A loop tryptophan, with two phenylalanines nearby on strands, marks the site addressed here on a cyclophilin-like fold protein from Actinomycetes. The binder is an antibody Fv. Every structure and effect described is a prediction, and none rests on a binding measurement.

Target sequence, possibly one domain of the protein: MVDVTLEEDNPTTRDLLTRLPTTLRLEEFAGREKIGYPSPGLIVEGSPGSDPEDGDLIYFTPWGNIGFYYDASGIDYSEKTIHLGSYDATPDQLAAFDDTDVTIEVVP

Starting design: VH: EVTLKESGPALVKPTQTLTLTCTFSGFSKLLPGELDGWIRQPPGKALEWLANIGRDDDKYYNPSLKNRLTISKDTSKNQVVLTMTNMDPVDTATYYCARFVPSGVSVWGQGTMVTVSS VL: DIQMTQSPSSLSASVGDRVTITCLASEDILGALAWYQQKPGKAPKLLIYAANQLDSGVPSRFSGSGSGTDYTLTISSLQPEDFATYYCQQNFDLLFTFGGGTKVEIK

The predicted pose of the binder on its target:
């Protein structure tokens, strides 16, 4: 179980909240993040970009993936990287979810 | 493992419509984040992306060719079809079907040479 | 559209040489860059993705580097089987622009 905090109030986070609980299949990407693809893609119009940091939860608009960044070094600001929030997990804890379905849900 | 095979005419006359079919075999189901599509290469020239289609029937076209291209899929036949209208001799090329993933083009067909000539 | 400018268009090198090929994007693509090798009469083969990640089975003499708009493919010690044409490609947006290619020939 990984704690996720939505830190932004933008069109993208509002859309994500309307879908919870939701299930994503997570996979490793390029030694920098775990990615999952909500279907259909999240609403992006009106949401500002960001410069991701380790521990960030983001939505990458061109490919329509949620990302859990654990190594954001060398990744600069992009208008296409929408900050959603943060998560509390180590890379080892995230690796337990590789190629598995995870459920994201609101907890009291 | 998925494999891809292009089929269609080797010769097309100017102004005719080209229809190419890509048949997928093996594990052919599109996953989220995957696209199937087409790339062409004129003899001795660079690769040019044409069109993609995704799992949810979302379609993407090269903007310079958008008005000439139609991509579709028939999941019951494991096929992706490209139609290109108003063919011209400059469209002579090898046409590849391909599977695209976030890392790039993961699988290429062998390619089919299409010559446009009177 | 994101334009990809690849240089040089061709180069001549000897077996054992260090070869460097560059690719410039017209805007920041955040490392969403792939490199392909193509031999005559064959479909291209993916070498490197995400700017610096080797695809499975690719020899370690191939490496990728760069960020932002500037990217480089390096072959540390050229082998006879490496004489081919190399293409970069951005996959940052879903329009998949290729570079113009670099032909690597025997000197």

Binder residues carry the prefix H: or L: for the heavy or light chain and are numbered sequentially along each chain; target residues have no prefix. At the start, the tryptophan, Trp63, is surrounded by H:Pro102, L:Leu94 and L:Phe96. The phenylalanines, Phe29 and Phe60, meet H:Pro102 and L:Phe92 respectively, while H:Asp56 hydrogen-bonds to Ser39. Each candidate is built on and compared with the parent, the best design up to that point.

Swapping L:phenylalanine 96 to tryptophan in CDR-L3 leaves predicted affinity about level. Either ring rests against Trp63. Elsewhere, L:Asn91 gains packing on Trp63 and L:Leu30 loses touch with Ser78. The larger ring reaches no new partner, which may be why it adds nothing, and the swap is dropped.

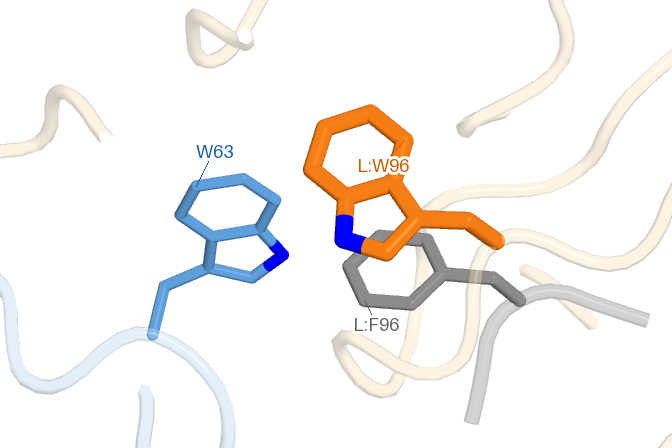
L:phenylalanine 96 to tryptophan beside Trp63, with the old side chain in gray, the new in orange and the target in blue. Only one of the repeated predictions is pictured each time, with dashes for its possible hydrogen bonds; some don't hold up in repeat predictions, and the text doesn't count them.

With H:aspartate 56 to asparagine in CDR-H2 and H:valine 101 to alanine in CDR-H3, predicted binding is weaker. In the parent, the aspartate hydrogen-bonds to Ser39 and the valine only grazes Trp63. The candidate cannot be placed reliably on the target, so contacts offer no explanation and neither swap can be singled out. Both are discarded.

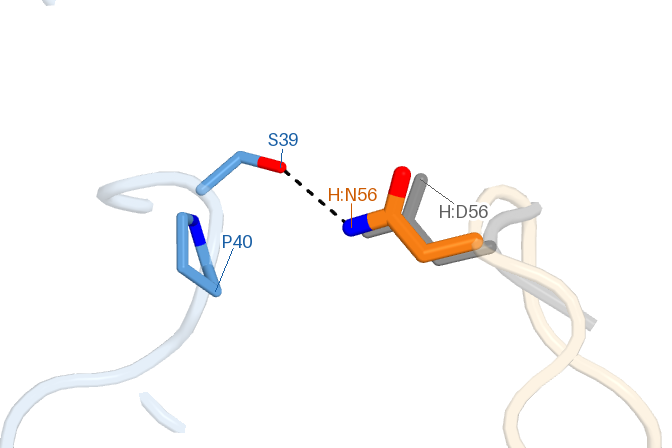
H:aspartate 56 to asparagine, with target Ser39 and Pro40.

Changing H:proline 102 to lysine in CDR-H3 makes the modelled interaction much stronger. The lysine keeps the proline's contacts with Phe29 and Trp63, extends to Phe60 and hydrogen-bonds to Asn65. H:Leu35 also comes against Trp63, though L:Leu30 loses Ser78. Lysine probably suits this spot because its methylene chain can lie among aromatic rings while its amine reaches a polar partner. This candidate becomes the parent.

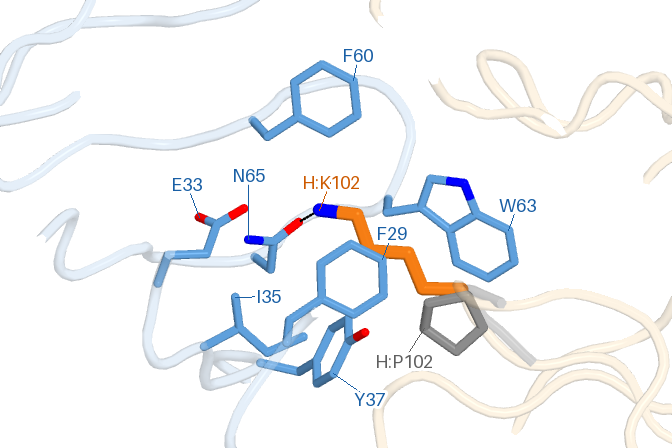
H:proline 102 to lysine among target Phe29, Glu33, Phe60, Trp63 and Asn65.

L:phenylalanine 92 to tyrosine, in CDR-L3, makes no appreciable difference to predicted binding. The ring still lies against Phe60 and Lys80, the tyrosine adds a hydrogen bond to Ser78, and L:Tyr49 picks up Phe29. A bond to a loop serine may do little more than replace bonds to water. The parent keeps its phenylalanine.

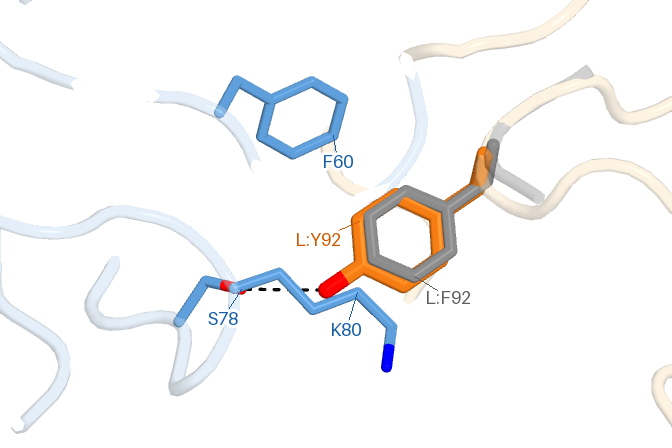
L:phenylalanine 92 to tyrosine, with target Phe60, Ser78 and Lys80.

When H:lysine 102 to threonine is paired with L:glutamine 53 to tyrosine in CDR-L2, predicted affinity falls sharply. Threonine touches Phe29, Tyr37 and Trp63 but loses Phe60 and Asn65. The tyrosine stays against Ala30 without the glutamine's hydrogen bond to its backbone. New contacts from L:Leu30 to Ser78 and L:Ala50 to Arg32 do not compensate. Lost reach at H:102 is a likely cause, although the swaps are not separated, and neither is kept.

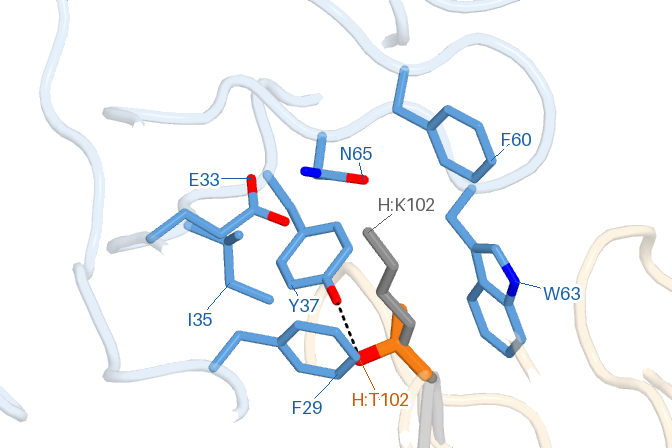
H:lysine 102 to threonine among target Phe29, Tyr37, Phe60, Trp63 and Asn65.

A candidate combining H:glycine 33 to methionine in CDR-H1 with L:phenylalanine 92 to tyrosine comes out far behind in the prediction. The tyrosine repeats the contacts it makes alone, where it is neutral, which points to the methionine. This side chain presses on Tyr37 and Trp63, which glycine hardly reaches, while H:Leu35 loses Trp63 and H:Lys102 loses Phe60. The added bulk seems to disturb better contacts, and the parent stands.

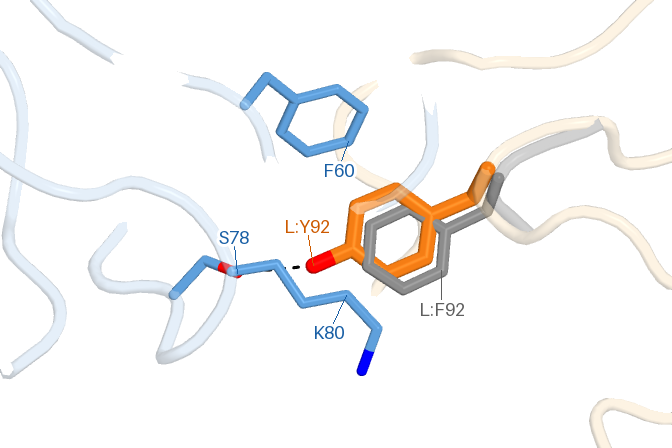
L:phenylalanine 92 to tyrosine in the paired candidate, beside target Phe60, Ser78 and Lys80.

After H:leucine 35 to tryptophan in CDR-H1, the modelled interaction is essentially unchanged. Both side chains lean on Trp63, and no other contact changes. The position apparently has room for a larger hydrophobic group but offers it nothing more, so leucine stays.

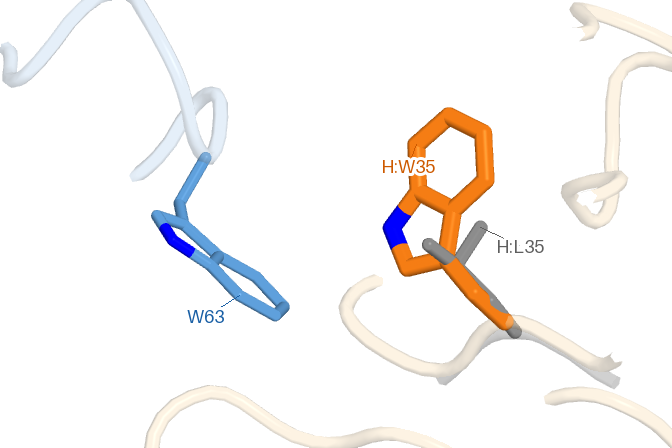
H:leucine 35 to tryptophan next to target Trp63.

Together, H:glycine 33 to histidine and H:lysine 102 to isoleucine give a much lower predicted affinity. Histidine settles against Tyr37. Isoleucine contacts Phe29, Ile35 and Trp63, but misses Phe60 and has no polar tip for Asn65. L:Tyr49 gains Phe29, while H:Leu35 again loses Trp63. Crowding at H:33 and removal of the amine could both contribute, and the pair is set aside.

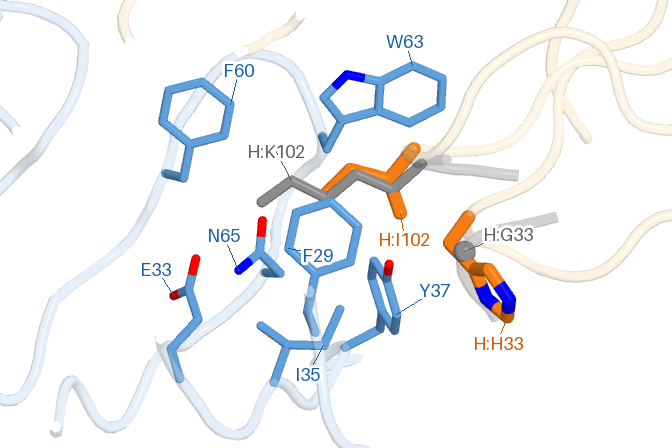
H:lysine 102 to isoleucine and H:glycine 33 to histidine, with target Phe29, Ile35, Tyr37, Phe60 and Trp63.

For H:valine 101 to tryptophan with H:lysine 102 to glutamate, predicted binding is far weaker. Despite its size, the tryptophan only skims Glu27, Tyr37 and Trp63. Glutamate retains Phe29 and Trp63 and hydrogen-bonds to Tyr37, but gives up Phe60 and Asn65. It also brings a negative charge to the neighbourhood of Glu33, which is plausibly unfavorable. Neither swap is carried forward.

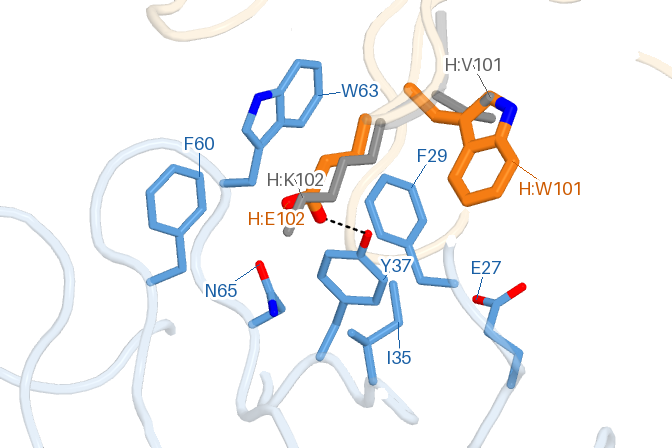
H:lysine 102 to glutamate and H:valine 101 to tryptophan, with target Glu27, Phe29, Tyr37 and Trp63.

The adjacent CDR-H3 swaps H:lysine 102 to valine and H:serine 103 to tryptophan make the modelled interaction much weaker. The short valine holds only Phe29 and Trp63, and the tryptophan, like the serine, scarcely meets Phe29. L:Ala50 also loses Phe29, and L:Gln53 its bond to the Ala30 backbone. Bulk next door does not appear to replace the lysine's reach, and the parent is retained.

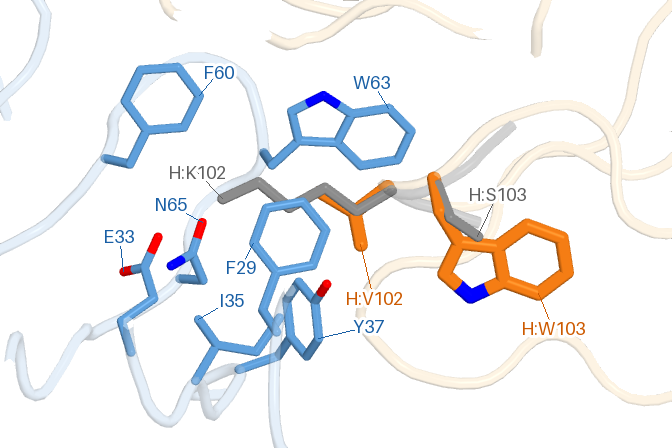
H:lysine 102 to valine and H:serine 103 to tryptophan, with target Phe29, Phe60, Trp63 and Asn65.

With H:arginine 55 to phenylalanine in CDR-H2 and L:asparagine 91 to valine in CDR-L3, predicted affinity rises. The arginine has no lasting partner on the target, whereas the phenylalanine lies against Ser39. Valine preserves the hydrogen bond to Trp63, which comes from the binder's backbone and so needs no polar side chain. The new packing may help, but the credit cannot be divided. Both swaps enter the parent.

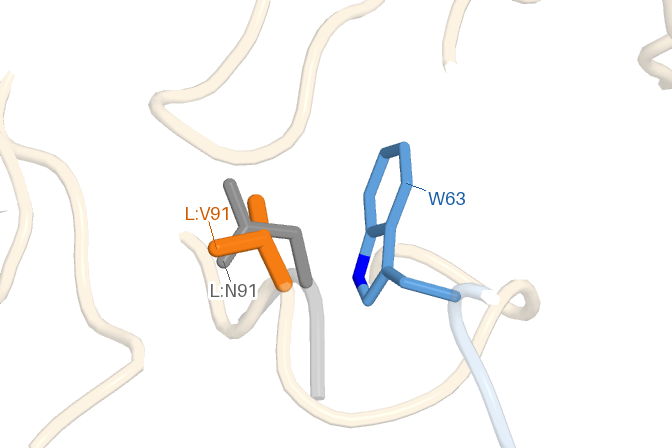
L:asparagine 91 to valine beside target Trp63.

Introducing H:proline 32 to arginine in CDR-H1 and L:tyrosine 49 to leucine in the framework puts the candidate far behind in the prediction. Arginine adds a hydrogen bond to the proline's packing on Ser39, but H:Phe55 loses that serine. Leucine lacks the tyrosine's faint contacts with Phe29 and Ala30, and L:Ala50 comes away from Phe29. The proline and tyrosine may each position their neighbours, and both remain.

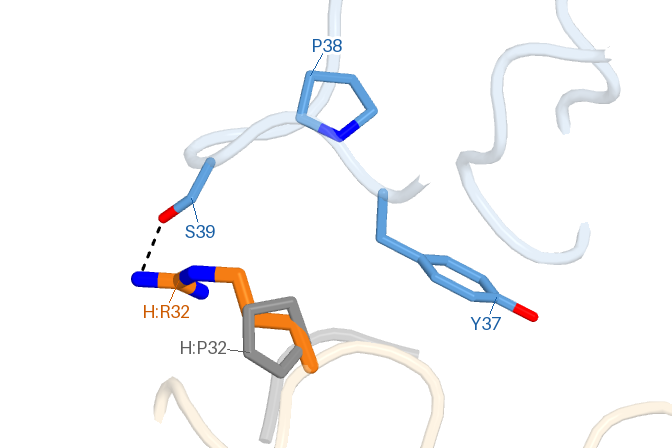
H:proline 32 to arginine near target Tyr37, Pro38 and Ser39.

H:leucine 35 to methionine, together with L:leucine 94 to isoleucine in CDR-L3, lowers predicted affinity. Methionine touches Pro62 as well as Trp63, while isoleucine keeps Pro62 and loses Trp63. The binder also shifts on the target: H:Pro32 gains Tyr37 and Gly64, and H:Gly33 bonds to Trp63 backbone to backbone. In exchange, H:Phe55 and H:Asp56 leave Ser39 and H:Lys102 leaves Phe60. Even conservative swaps around Trp63 seem able to unsettle the wider interface, and these are dropped.

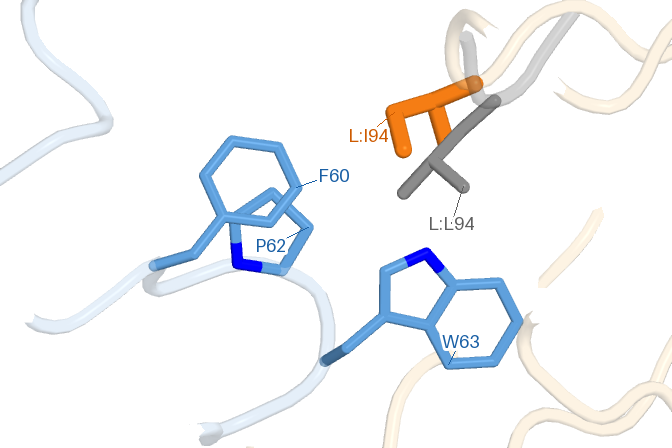
L:leucine 94 to isoleucine with target Phe60, Pro62 and Trp63, the old binder laid onto the new pose.

A candidate carrying H:aspartate 56 to glutamate and L:glutamine 53 to arginine roughly ties with the parent in the prediction. Glutamate maintains the Ser39 hydrogen bond and stretches to Pro40. Arginine stays on Ala30 without bonding to its backbone, and L:Ala50 loses Phe29. Small gains and losses may cancel, or each may matter little. The parent is unchanged.

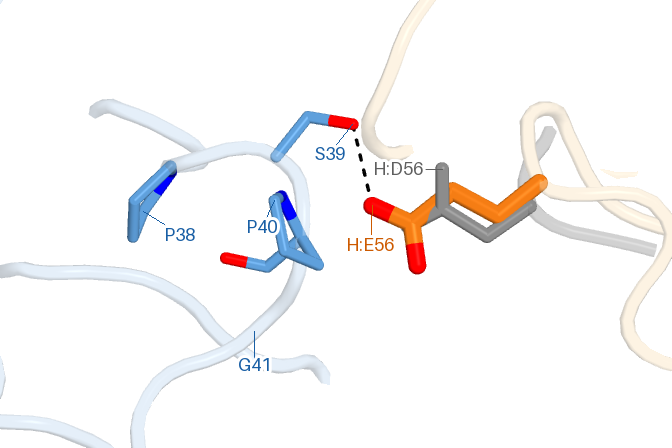
H:aspartate 56 to glutamate along target Pro38, Ser39, Pro40 and Gly41.

On swapping H:proline 32 to tryptophan and H:lysine 102 to leucine, predicted affinity falls steeply. In this parent the lysine forms a salt bridge with Glu33 as well as its bond to Asn65. Leucine can make neither and also loses Phe60. The tryptophan bonds to Ser39 and covers Ser39 and Pro40, apparently displacing H:Phe55 and H:Asp56 from the serine. L:Tyr49 gains Phe29, but both swaps remove established contacts, and neither is kept.

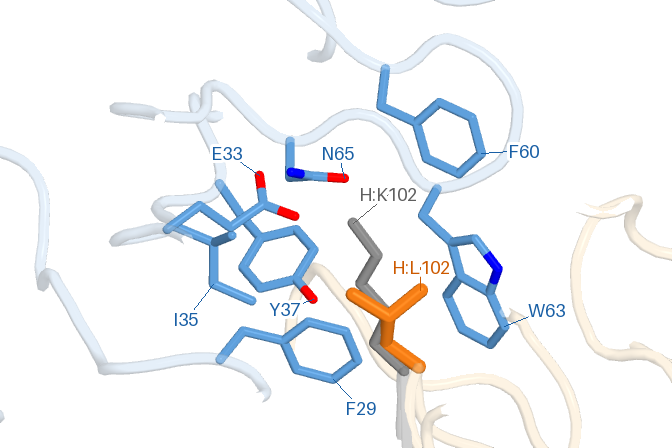
H:lysine 102 to leucine among target Phe29, Glu33, Phe60, Trp63 and Asn65.

With L:glycine 31 to lysine and L:alanine 32 to leucine, both in CDR-L1, the modelled interaction gets stronger. Neither small residue engages the target consistently. Leucine now reaches Phe29 and Phe60, and lysine lies along Arg32, Gly74 and Ile75. Arg32 also gains hydrogen bonds from L:Asn52 and the backbone of L:Ala50. Together these contacts seem to outweigh any repulsion between the lysine and Arg32, though each swap's share is unknown. The candidate becomes the parent.

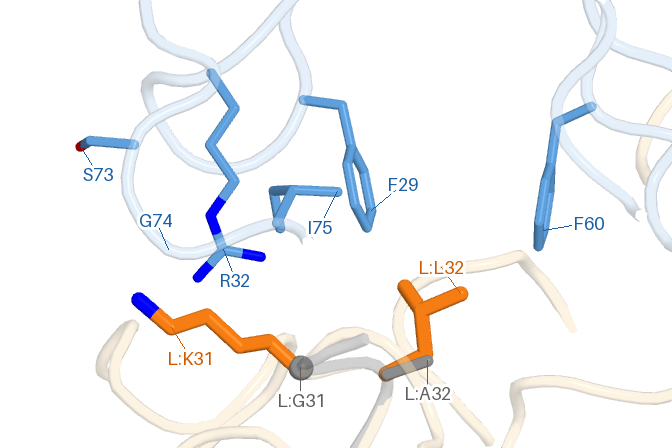
L:glycine 31 to lysine and L:alanine 32 to leucine, with target Phe29, Arg32, Phe60, Gly74 and Ile75.

Made alone on this parent, H:aspartate 56 to glutamate leaves predicted binding much as it is. The longer acid again holds the Ser39 hydrogen bond and adds contact with Pro40. Either carboxylate appears to serve this loop, with no clear return on the extra methylene, so aspartate is retained.

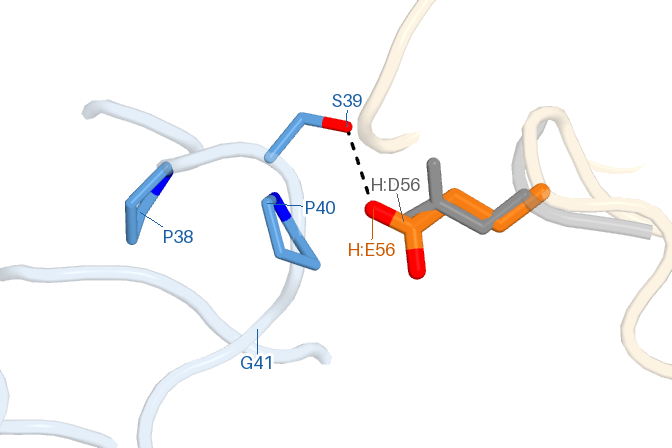
H:aspartate 56 to glutamate as a single swap, with target Pro38, Ser39, Pro40 and Gly41.

The best design of the series carries H:proline 102 to lysine, H:arginine 55 to phenylalanine, L:asparagine 91 to valine, L:glycine 31 to lysine and L:alanine 32 to leucine. Its predicted binding is far stronger than that of the start, and its interface is modelled with confidence.

Final design: VH: EVTLKESGPALVKPTQTLTLTCTFSGFSKLLPGELDGWIRQPPGKALEWLANIGFDDDKYYNPSLKNRLTISKDTSKNQVVLTMTNMDPVDTATYYCARFVKSGVSVWGQGTMVTVSS VL: DIQMTQSPSSLSASVGDRVTITCLASEDILKLLAWYQQKPGKAPKLLIYAANQLDSGVPSRFSGSGSGTDYTLTISSLQPEDFATYYCQQVFDLLFTFGGGTKVEIK

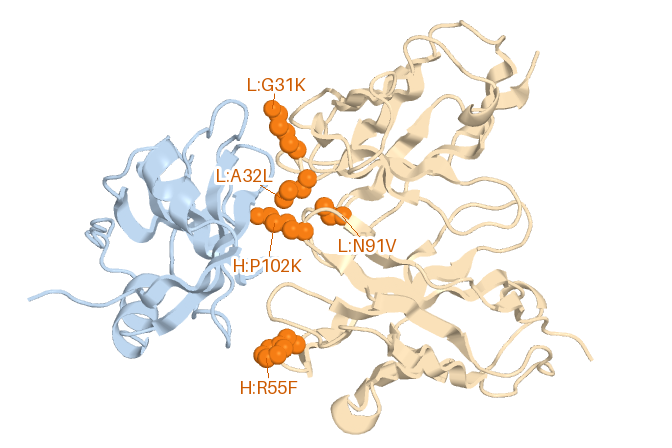
The whole final complex, with the target in pale blue, the binder in pale orange and side chains that differ from the start as orange spheres.

The predictions favor a binder that covers Phe29, Phe60 and Trp63 while satisfying the polar groups beside them. The clearest preference is lysine at H:102, long enough to touch all three rings and tipped with a positive charge for Glu33 and Asn65. Every candidate that replaces it falls far behind, although each also carries a second swap. Hydrophobic side chains at H:35, L:94 and L:96 enclose Trp63, the backbone of L:91 bonds to it, and an aromatic ring at L:92 covers Phe60 and Lys80. Leucine at L:32 with lysine at L:31 extends the interface across the phenylalanines toward Arg32. Phenylalanine at H:55 with valine at L:91 is likewise favored as a pair, and either acid at H:56 serves Ser39.

The predictions argue against bulk at H:33 and, less certainly because the evidence comes from paired swaps, against large replacements for H:Pro32 or repacking around Trp63 that shifts the binder. Larger rings at H:35 and L:96 and a hydroxyl at L:92 bring no predicted gain. Added contacts are favored where they reach more of the aromatic cluster and its polar neighbours while leaving the main existing contacts in place.